The target is a DUF559 domain-containing protein from Bacteroidota. Its binding site combines a stretch of β-strand with neighbouring helices and loops, mixing hydrophobic and charged side chains. The binder is a nanobody with three binding loops, CDR1 to CDR3.

Target sequence: MNEEQKDPETEKPGYITANPKSYGFIKQMRDHLKDNPTEAEKVLWKYLRRKQTGYKVRRQHIIDDFITDFVCLSKKLVIEIDGKIHLQQKEYDRLRTARLNELGYQVIRFTNEEVLAKPDRIKAKIKEYLDEIEDN

Starting nanobody: QVQLVESGGGLVQAEGSLRLSCLVSGDLFNSFFLGWYRQAPGKQREFVARIFQNGSINYADSVRGRFTISKDNSKKTLYLQMGSLQPEDTAVYYCRLFATDTYWGQGTQVTVSS

Predicted starting complex, target first:
Amino acid sequence: MNEEQKDPETEKPGYITANPKSYGFIKQMRDHLKDNPTEAEKVLWKYLRRKQTGYKVRRQHIIDDFITDFVCLSKKLVIEIDGKIHLQQKEYDRLRTARLNELGYQVIRFTNEEVLAKPDRIKAKIKEYLDEIEDN
Amino acid sequence: QVQLVESGGGLVQAEGSLRLSCLVSGDLFNSFFLGWYRQAPGKQREFVARIFQNGSINYADSVRGRFTISKDNSKKTLYLQMGSLQPEDTAVYYCRLFATDTYWGQGTQVTVSS
Repeated sequence: MNEEQKDPETEKPGYITANPKSYGFIKQMRDHLKDNPTEAEKVLWKYLRRKQTGYKVRRQHIIDDFITDFVCLSKKLVIEIDGKIHLQQKEYDRLRTARLNELGYQVIRFTNEEVLAKPDRIKAKIKEYLDEIEDN
Repeated sequence: QVQLVESGGGLVQAEGSLRLSCLVSGDLFNSFFLGWYRQAPGKQREFVARIFQNGSINYADSVRGRFTISKDNSKKTLYLQMGSLQPEDTAVYYCRLFATDTYWGQGTQVTVSS
């Protein structure tokens, strides 16, 4: 069997999870966010990168029309840090979560303050969430 | 401030049915997951069922096909419909809310007689 022609793992998850009609524009915005992380995003990434939770976590990953702060694709867990205008828009957060839920993702959120104060504990909590999600 | 209050336990004969309820006070009802656990005398607390934020559900193998977990968002209530009950299902059943912290209810006794 030709492993690359017949192996679905050769398809990159990043562009598979995005809405193809809007991907080009959203990718440009995502690239900007990835190059310009908030302080909390920088701090948390140091604890999540390189599978430090035991799971691969990606940052600024596109799902549908959404740019997620962090995601573990294998567990379908989206991790978001609030502290942008999202804090003033509780309705937007509910709708965003509902749409991601329809796509099969769980969503957890932390405040900038929580992340900056005790990033070790936030990493440990994220691992706990990931461990609670059973594989098939 | 989150409180969980279970109800619906009681004595039932084998092959019978019960429905447990867990009323969740507070803002965390739609958190990461809600679940049911049980503990028989002298045994460790064990997982029974959970329902996640996205609606996915897990069951312990021992209850799969006999128990159904569900929730009613408007009533902030988690349910466990238990069918085909057997004496080995006898236990205290606990409601659990999992989020930033873990919250447990006080438990409700289910006793299945043969």

All structures and binding effects here are model predictions, not experimental measurements. Numbering is sequential along each chain rather than by an antibody scheme. Each design makes replacements in the reference, the best nanobody so far.

## Design 1: Asn58Thr + Phe98Leu

Asn58 in CDR2 rests against target Glu134, and Phe98 in CDR3 against Glu128, Tyr129 and Glu132. Predicted affinity is essentially unchanged, so the starting nanobody remains the reference. Thr58 keeps its contact, while Leu98 gives up Glu132. Binder Arg96 gains a salt bridge to Glu128 and binder Ala99 loses a hydrogen bond to Lys125, changes that may cancel.

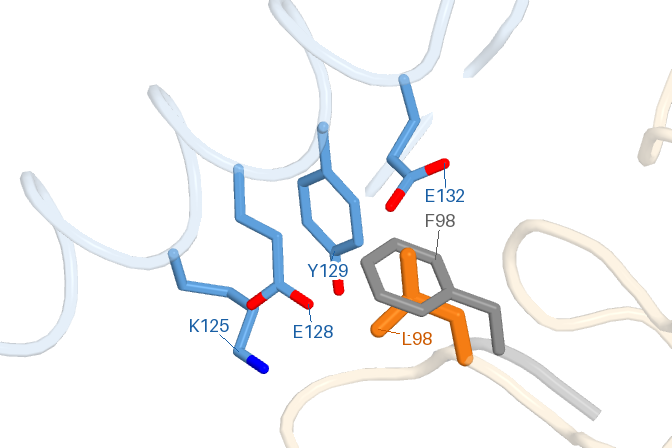
Phe98Leu near target Glu128, Tyr129 and Glu132, with the old side chain gray, the new orange and target residues blue. Throughout, dashed lines are the polar contacts of just the one model drawn; the description keeps to bonds found in a majority of the models.

## Design 2: Phe32Leu + Asn58Thr

Phe32 in CDR1 lies against target Leu77, Gln106, Ile108, Tyr129 and Ile133, while Asn58 meets Glu134. Predicted affinity rises sharply, and this becomes the reference. Leu32 keeps Gln106, Tyr129 and Ile133, and Thr58 only grazes Glu134. Binder Phe29 now reaches Arg109, and binder Asn30 touches Ile108 and hydrogen-bonds to the Arg109 backbone. The smaller leucine may let CDR1 settle against the strand.

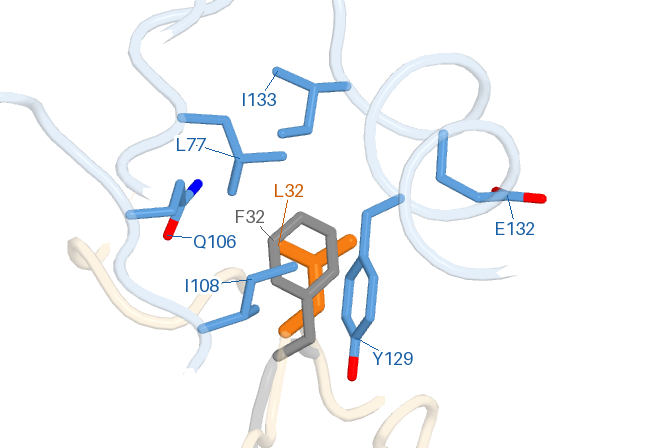
Phe32Leu among target Leu77, Gln106, Ile108, Tyr129 and Ile133.

## Design 3: Asn30Asp + Thr100Asn

Asn30 contacts target Ile108, Arg109 and Tyr129, and the backbone of Thr100 in CDR3 hydrogen-bonds to Lys125 and Tyr129. The pair is predicted to weaken binding greatly and is dropped. No reliable pose emerges. Aspartate lacks asparagine's side-chain hydrogen-bond donor, which could matter, but either replacement may be responsible.

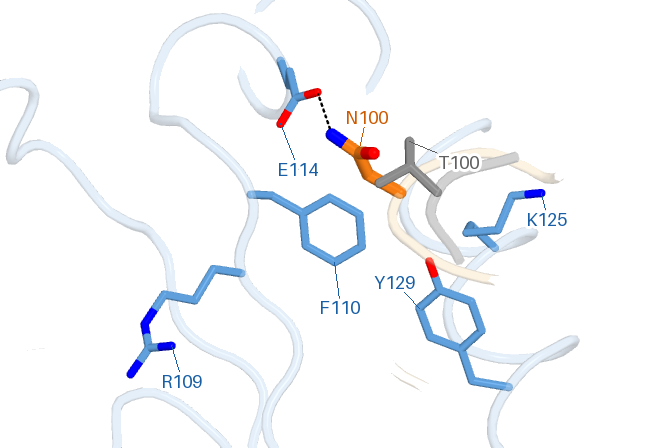
Thr100Asn near target Phe110, Glu114, Lys125 and Tyr129.

## Design 4: Phe29Arg + Gln53Asn

Phe29 leans on target Arg109. Gln53 in CDR2 hydrogen-bonds to Asn101, Gln106 and the Val107 backbone. Predicted affinity falls steeply, and the reference stands. Arg29 bonds to the Arg109 backbone and pairs with Glu114, but Asn53 retains only a glancing contact with Gln106. Being one carbon shorter, it probably cannot reach the old partners.

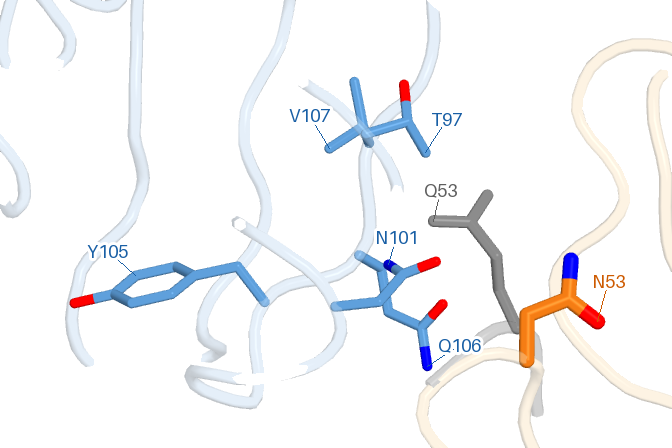
Gln53Asn beside target Asn101, Gln106 and Val107.

## Design 5: Phe52Leu

Phe52 in CDR2 covers target Gln106 and Ile133. This design is far inferior by the score and is set aside. The model cannot place it confidently, but the single replacement suggests that this spot needs the ring's broad surface, beyond mere hydrophobicity.

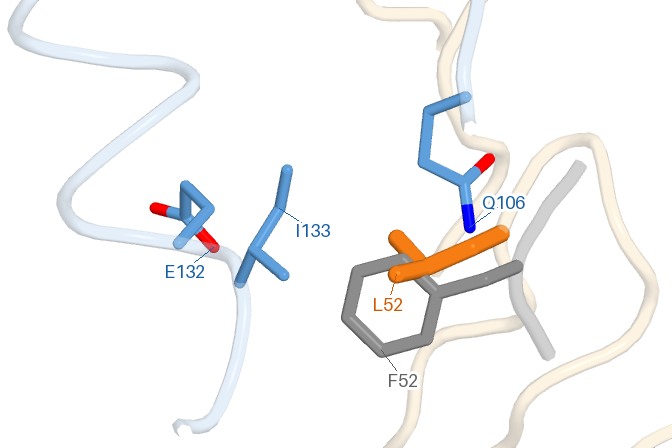
Phe52Leu facing target Gln106, Glu132 and Ile133.

## Design 6: Thr100Gln

Thr100 holds target Lys125 and Tyr129 through its backbone alone. Predicted affinity increases, making this the new reference. Gln100 keeps those bonds, lies against Phe110 and hydrogen-bonds to Glu114, probably because its amide reaches farther than threonine or asparagine can. Binder Phe29 also gains Asp93 and Arg94, although Asn30 loses Ile108 and Tyr129.

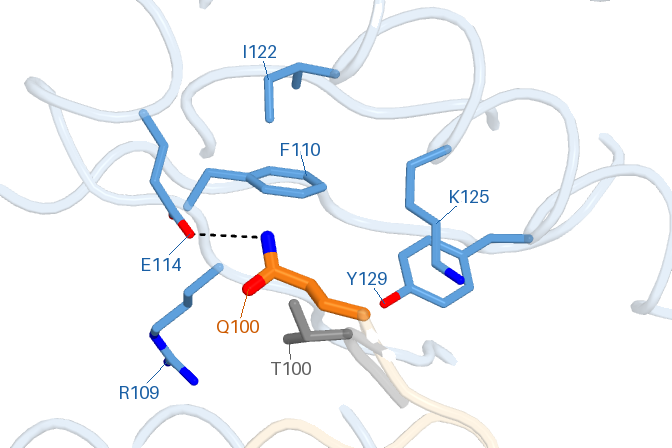
Thr100Gln with target Phe110, Glu114, Lys125 and Tyr129.

## Design 7: Thr58Asn

Thr58 sits against target Glu134, and this replacement restores the starting residue. Predicted affinity holds about level, so threonine stays. Asn58 only brushes Glu134. This indifference suggests that Phe32Leu supplied the gain in design 2.

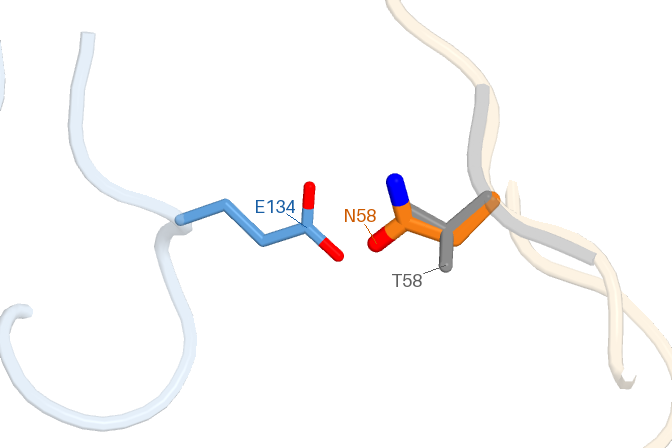
Thr58Asn next to target Glu134.

## Design 8: Phe29Tyr + Leu32Gly + Ala99Glu

Phe29 touches target Asp93, Arg94 and Arg109, and Leu32 touches Gln106, Tyr129 and Ile133. In CDR3, the Ala99 backbone bonds to Lys125 and Tyr129. Predicted affinity decreases drastically, and nothing is kept. With no dependable pose, causes are uncertain: glycine removes a hydrophobic side chain, and glutamate adds charge near an acidic helix.

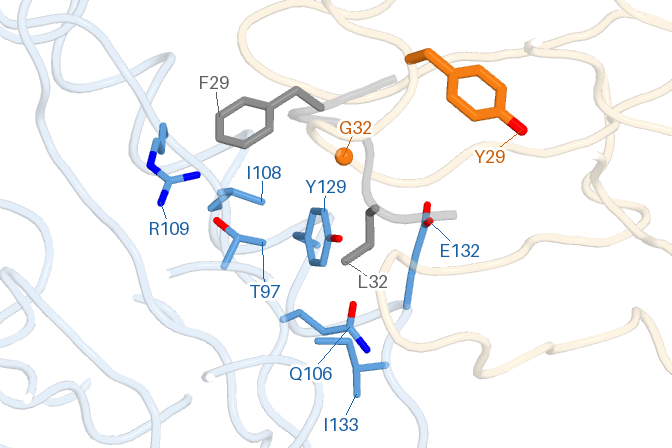
Leu32Gly and Phe29Tyr with target Gln106, Arg109, Tyr129 and Ile133.

## Design 9: Ser56Ile + Ala99Arg

Ser56 in CDR2 skims target Gln106, while Ala99 makes its backbone bonds to Lys125 and Tyr129. By the score, the design is far inferior, leaving the reference unchanged. Its pose is unresolved. Both large residues tried at position 99 accompany steep losses despite opposite charges, hinting at limited room, though neither is tested alone.

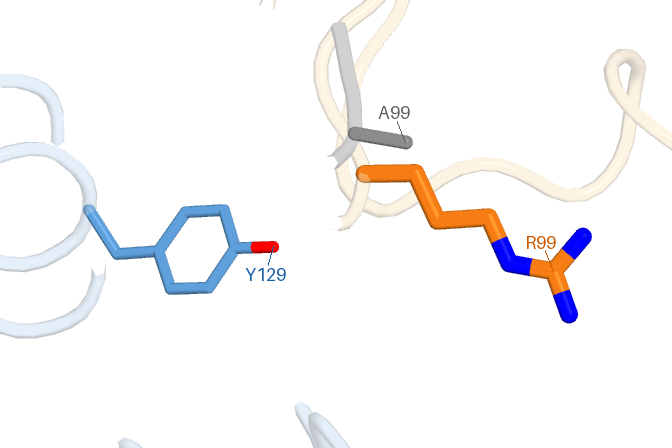
Ala99Arg beside target Tyr129.

## Design 10: Asn30Gly + Phe52Gly + Thr58Ser

Asn30 bonds to the target's Arg109 backbone, Phe52 covers Gln106 and Ile133, and Thr58 meets Glu134. Together the replacements are predicted to weaken binding severely, and they are discarded. Gly30 makes no lasting contact, and Gly52 hardly reaches Gln106. Ser58 hydrogen-bonds to Glu134 and salt bridges form elsewhere, but these apparently cannot offset the lost packing.

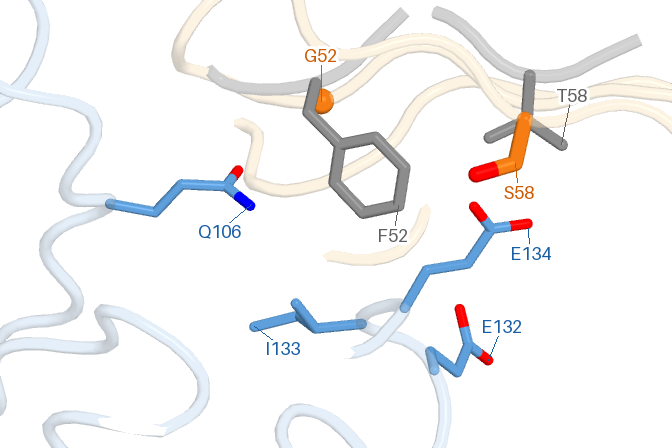
Phe52Gly and Thr58Ser near target Gln106, Ile133 and Glu134.

## Design 11: Phe29Leu + Arg50Ser

Phe29 rests on target Asp93, Arg94 and Arg109. Arg50 in CDR2 grips Glu132 through a salt bridge and a hydrogen bond to its backbone. Predicted affinity falls a long way, so the reference is retained. No trustworthy pose is found. Serine cannot form the salt bridge and leucine offers less surface, so both may contribute.

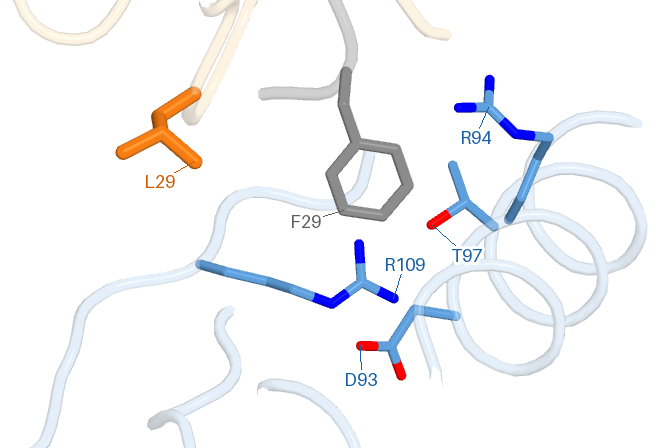
Phe29Leu, overlaid on the reference pose, with target Asp93, Arg94, Thr97 and Arg109.

## Design 12: Ser31Thr + Gln53Arg + Phe98Val

Ser31 in CDR1 lightly touches target Ile108, Gln53 bonds to Asn101, Gln106 and Val107, and Phe98 lies on Glu128, Tyr129 and Glu132. The design is much inferior by the score and goes no further. Its placement is too uncertain to explain the loss, although arginine may be unable to reproduce glutamine's hydrogen bonds.

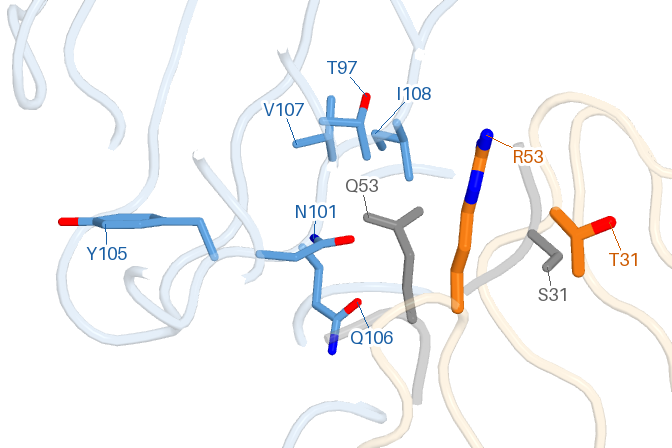
Gln53Arg and Ser31Thr by target Asn101, Gln106, Val107 and Ile108.

## Design 13: Phe29Tyr + Asn54His

Phe29 contacts target Asp93, Arg94 and Arg109, while Asn54 in CDR2 hydrogen-bonds to Gln106 and the Gly104 backbone. Predicted affinity decreases, and neither replacement is adopted. Tyr29 loses Arg94. His54 sits against Asn101, Gly104 and Gln106 without the hydrogen bonds, a plausible source of the decline.

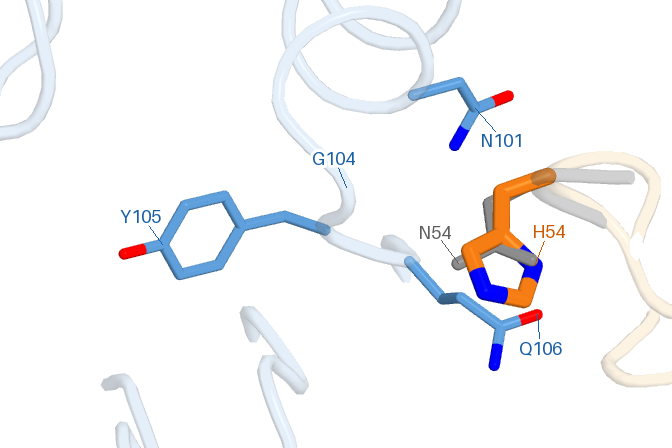
Asn54His among target Asn101, Gly104 and Gln106.

## Design 14: Phe33Leu + Arg50Lys + Phe98Leu

Phe33 in CDR1, Arg50 and Phe98 all meet target Glu132, and Phe98 also covers Glu128 and Tyr129. The combination is predicted to strengthen binding greatly and becomes the reference. Each new residue keeps its predecessor's contacts. Binder Arg96 gains salt bridges to Glu128 and Glu132, and Phe29 reaches Thr97, while the backbone bonds to Lys125 and Leu32's contact with Ile133 disappear. Slimmer side chains may give Arg96 better access, but no single replacement can be credited.

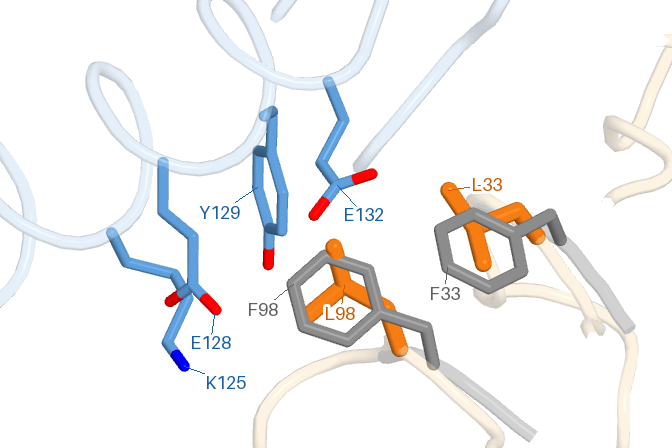
Phe98Leu and Phe33Leu around target Glu128, Tyr129 and Glu132.

## Design 15: Phe52Gly

Phe52 now spans target Gln106, Glu132 and Ile133. Predicted affinity falls markedly, so phenylalanine stays. Gly52 scarcely meets Gln106, and binder Phe29 loses Asp93, Arg94 and Thr97. Together with design 5, this suggests that the ring helps seat the whole nanobody.

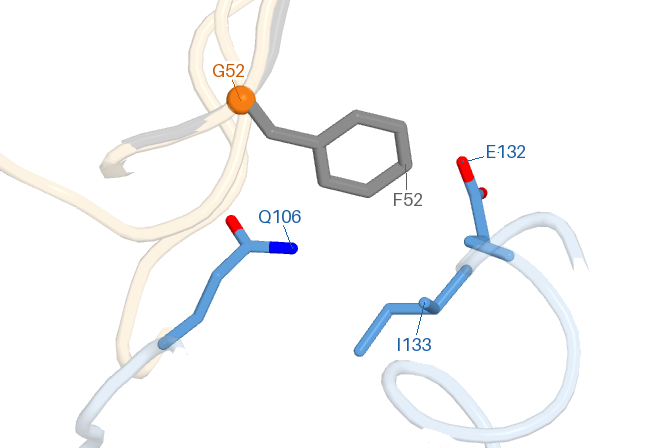
Phe52Gly opposite target Gln106, Glu132 and Ile133.

## Design 16: Ala99Gly

Ala99 hydrogen-bonds through its backbone to target Tyr129. The replacement is predicted to weaken binding substantially and is not kept. Gly99 preserves that bond, so local contacts do not explain the loss. Phe29 again leaves Asp93, Arg94 and Thr97, perhaps because a more flexible CDR3 shifts the pose.

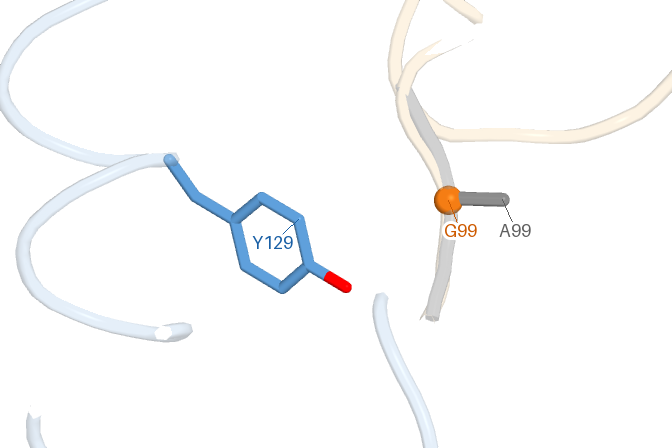
Ala99Gly alongside target Tyr129.

## What the predictions favor

Design 14 is the best overall, far superior to the start by the score and with a confidently modelled interface. It carries Phe32Leu + Phe33Leu + Arg50Lys + Asn58Thr + Phe98Leu + Thr100Gln.

Final nanobody: QVQLVESGGGLVQAEGSLRLSCLVSGDLFNSLLLGWYRQAPGKQREFVAKIFQNGSITYADSVRGRFTISKDNSKKTLYLQMGSLQPEDTAVYYCRLLAQDTYWGQGTQVTVSS

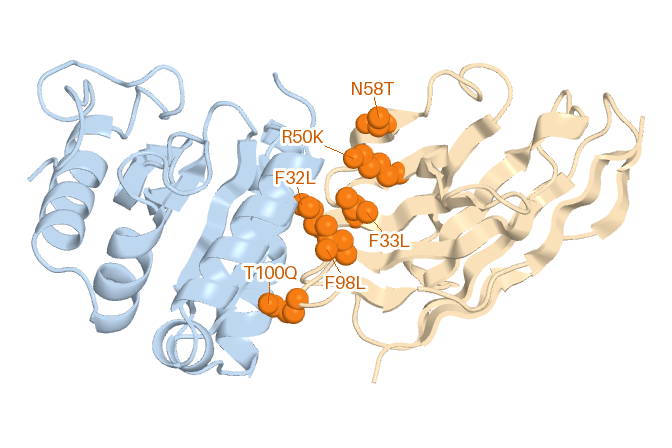
The final complex, with the target pale blue, the binder pale orange and side chains that differ from the start as orange spheres.

Along the target's strand, the predictions favor binder amides that hydrogen-bond: Asn30 at Arg109, Gln53 and Asn54 around Asn101 and Gly104 to Val107, and the long Gln100 beside Phe110. They favor phenylalanine at binder position 52, over Gln106 and Ile133, and at 29, against Asp93, Arg94, Thr97 and Arg109. Leucine suits position 32, between Ile108 and Tyr129.

The acidic helix bearing Glu128 and Glu132 is best met by positive Lys50 and Arg96 with Leu33 and Leu98 alongside, though the evidence supports this arrangement only as a group. Position 99 favors alanine, while 58 accepts threonine or asparagine.

The clearest things to avoid are leucine or glycine at 52 and glycine at 99. Evidence from combined replacements also argues against disturbing the amides at 30, 53 and 54, removing the side chain at 32 or the charge at 50, and enlarging residue 99.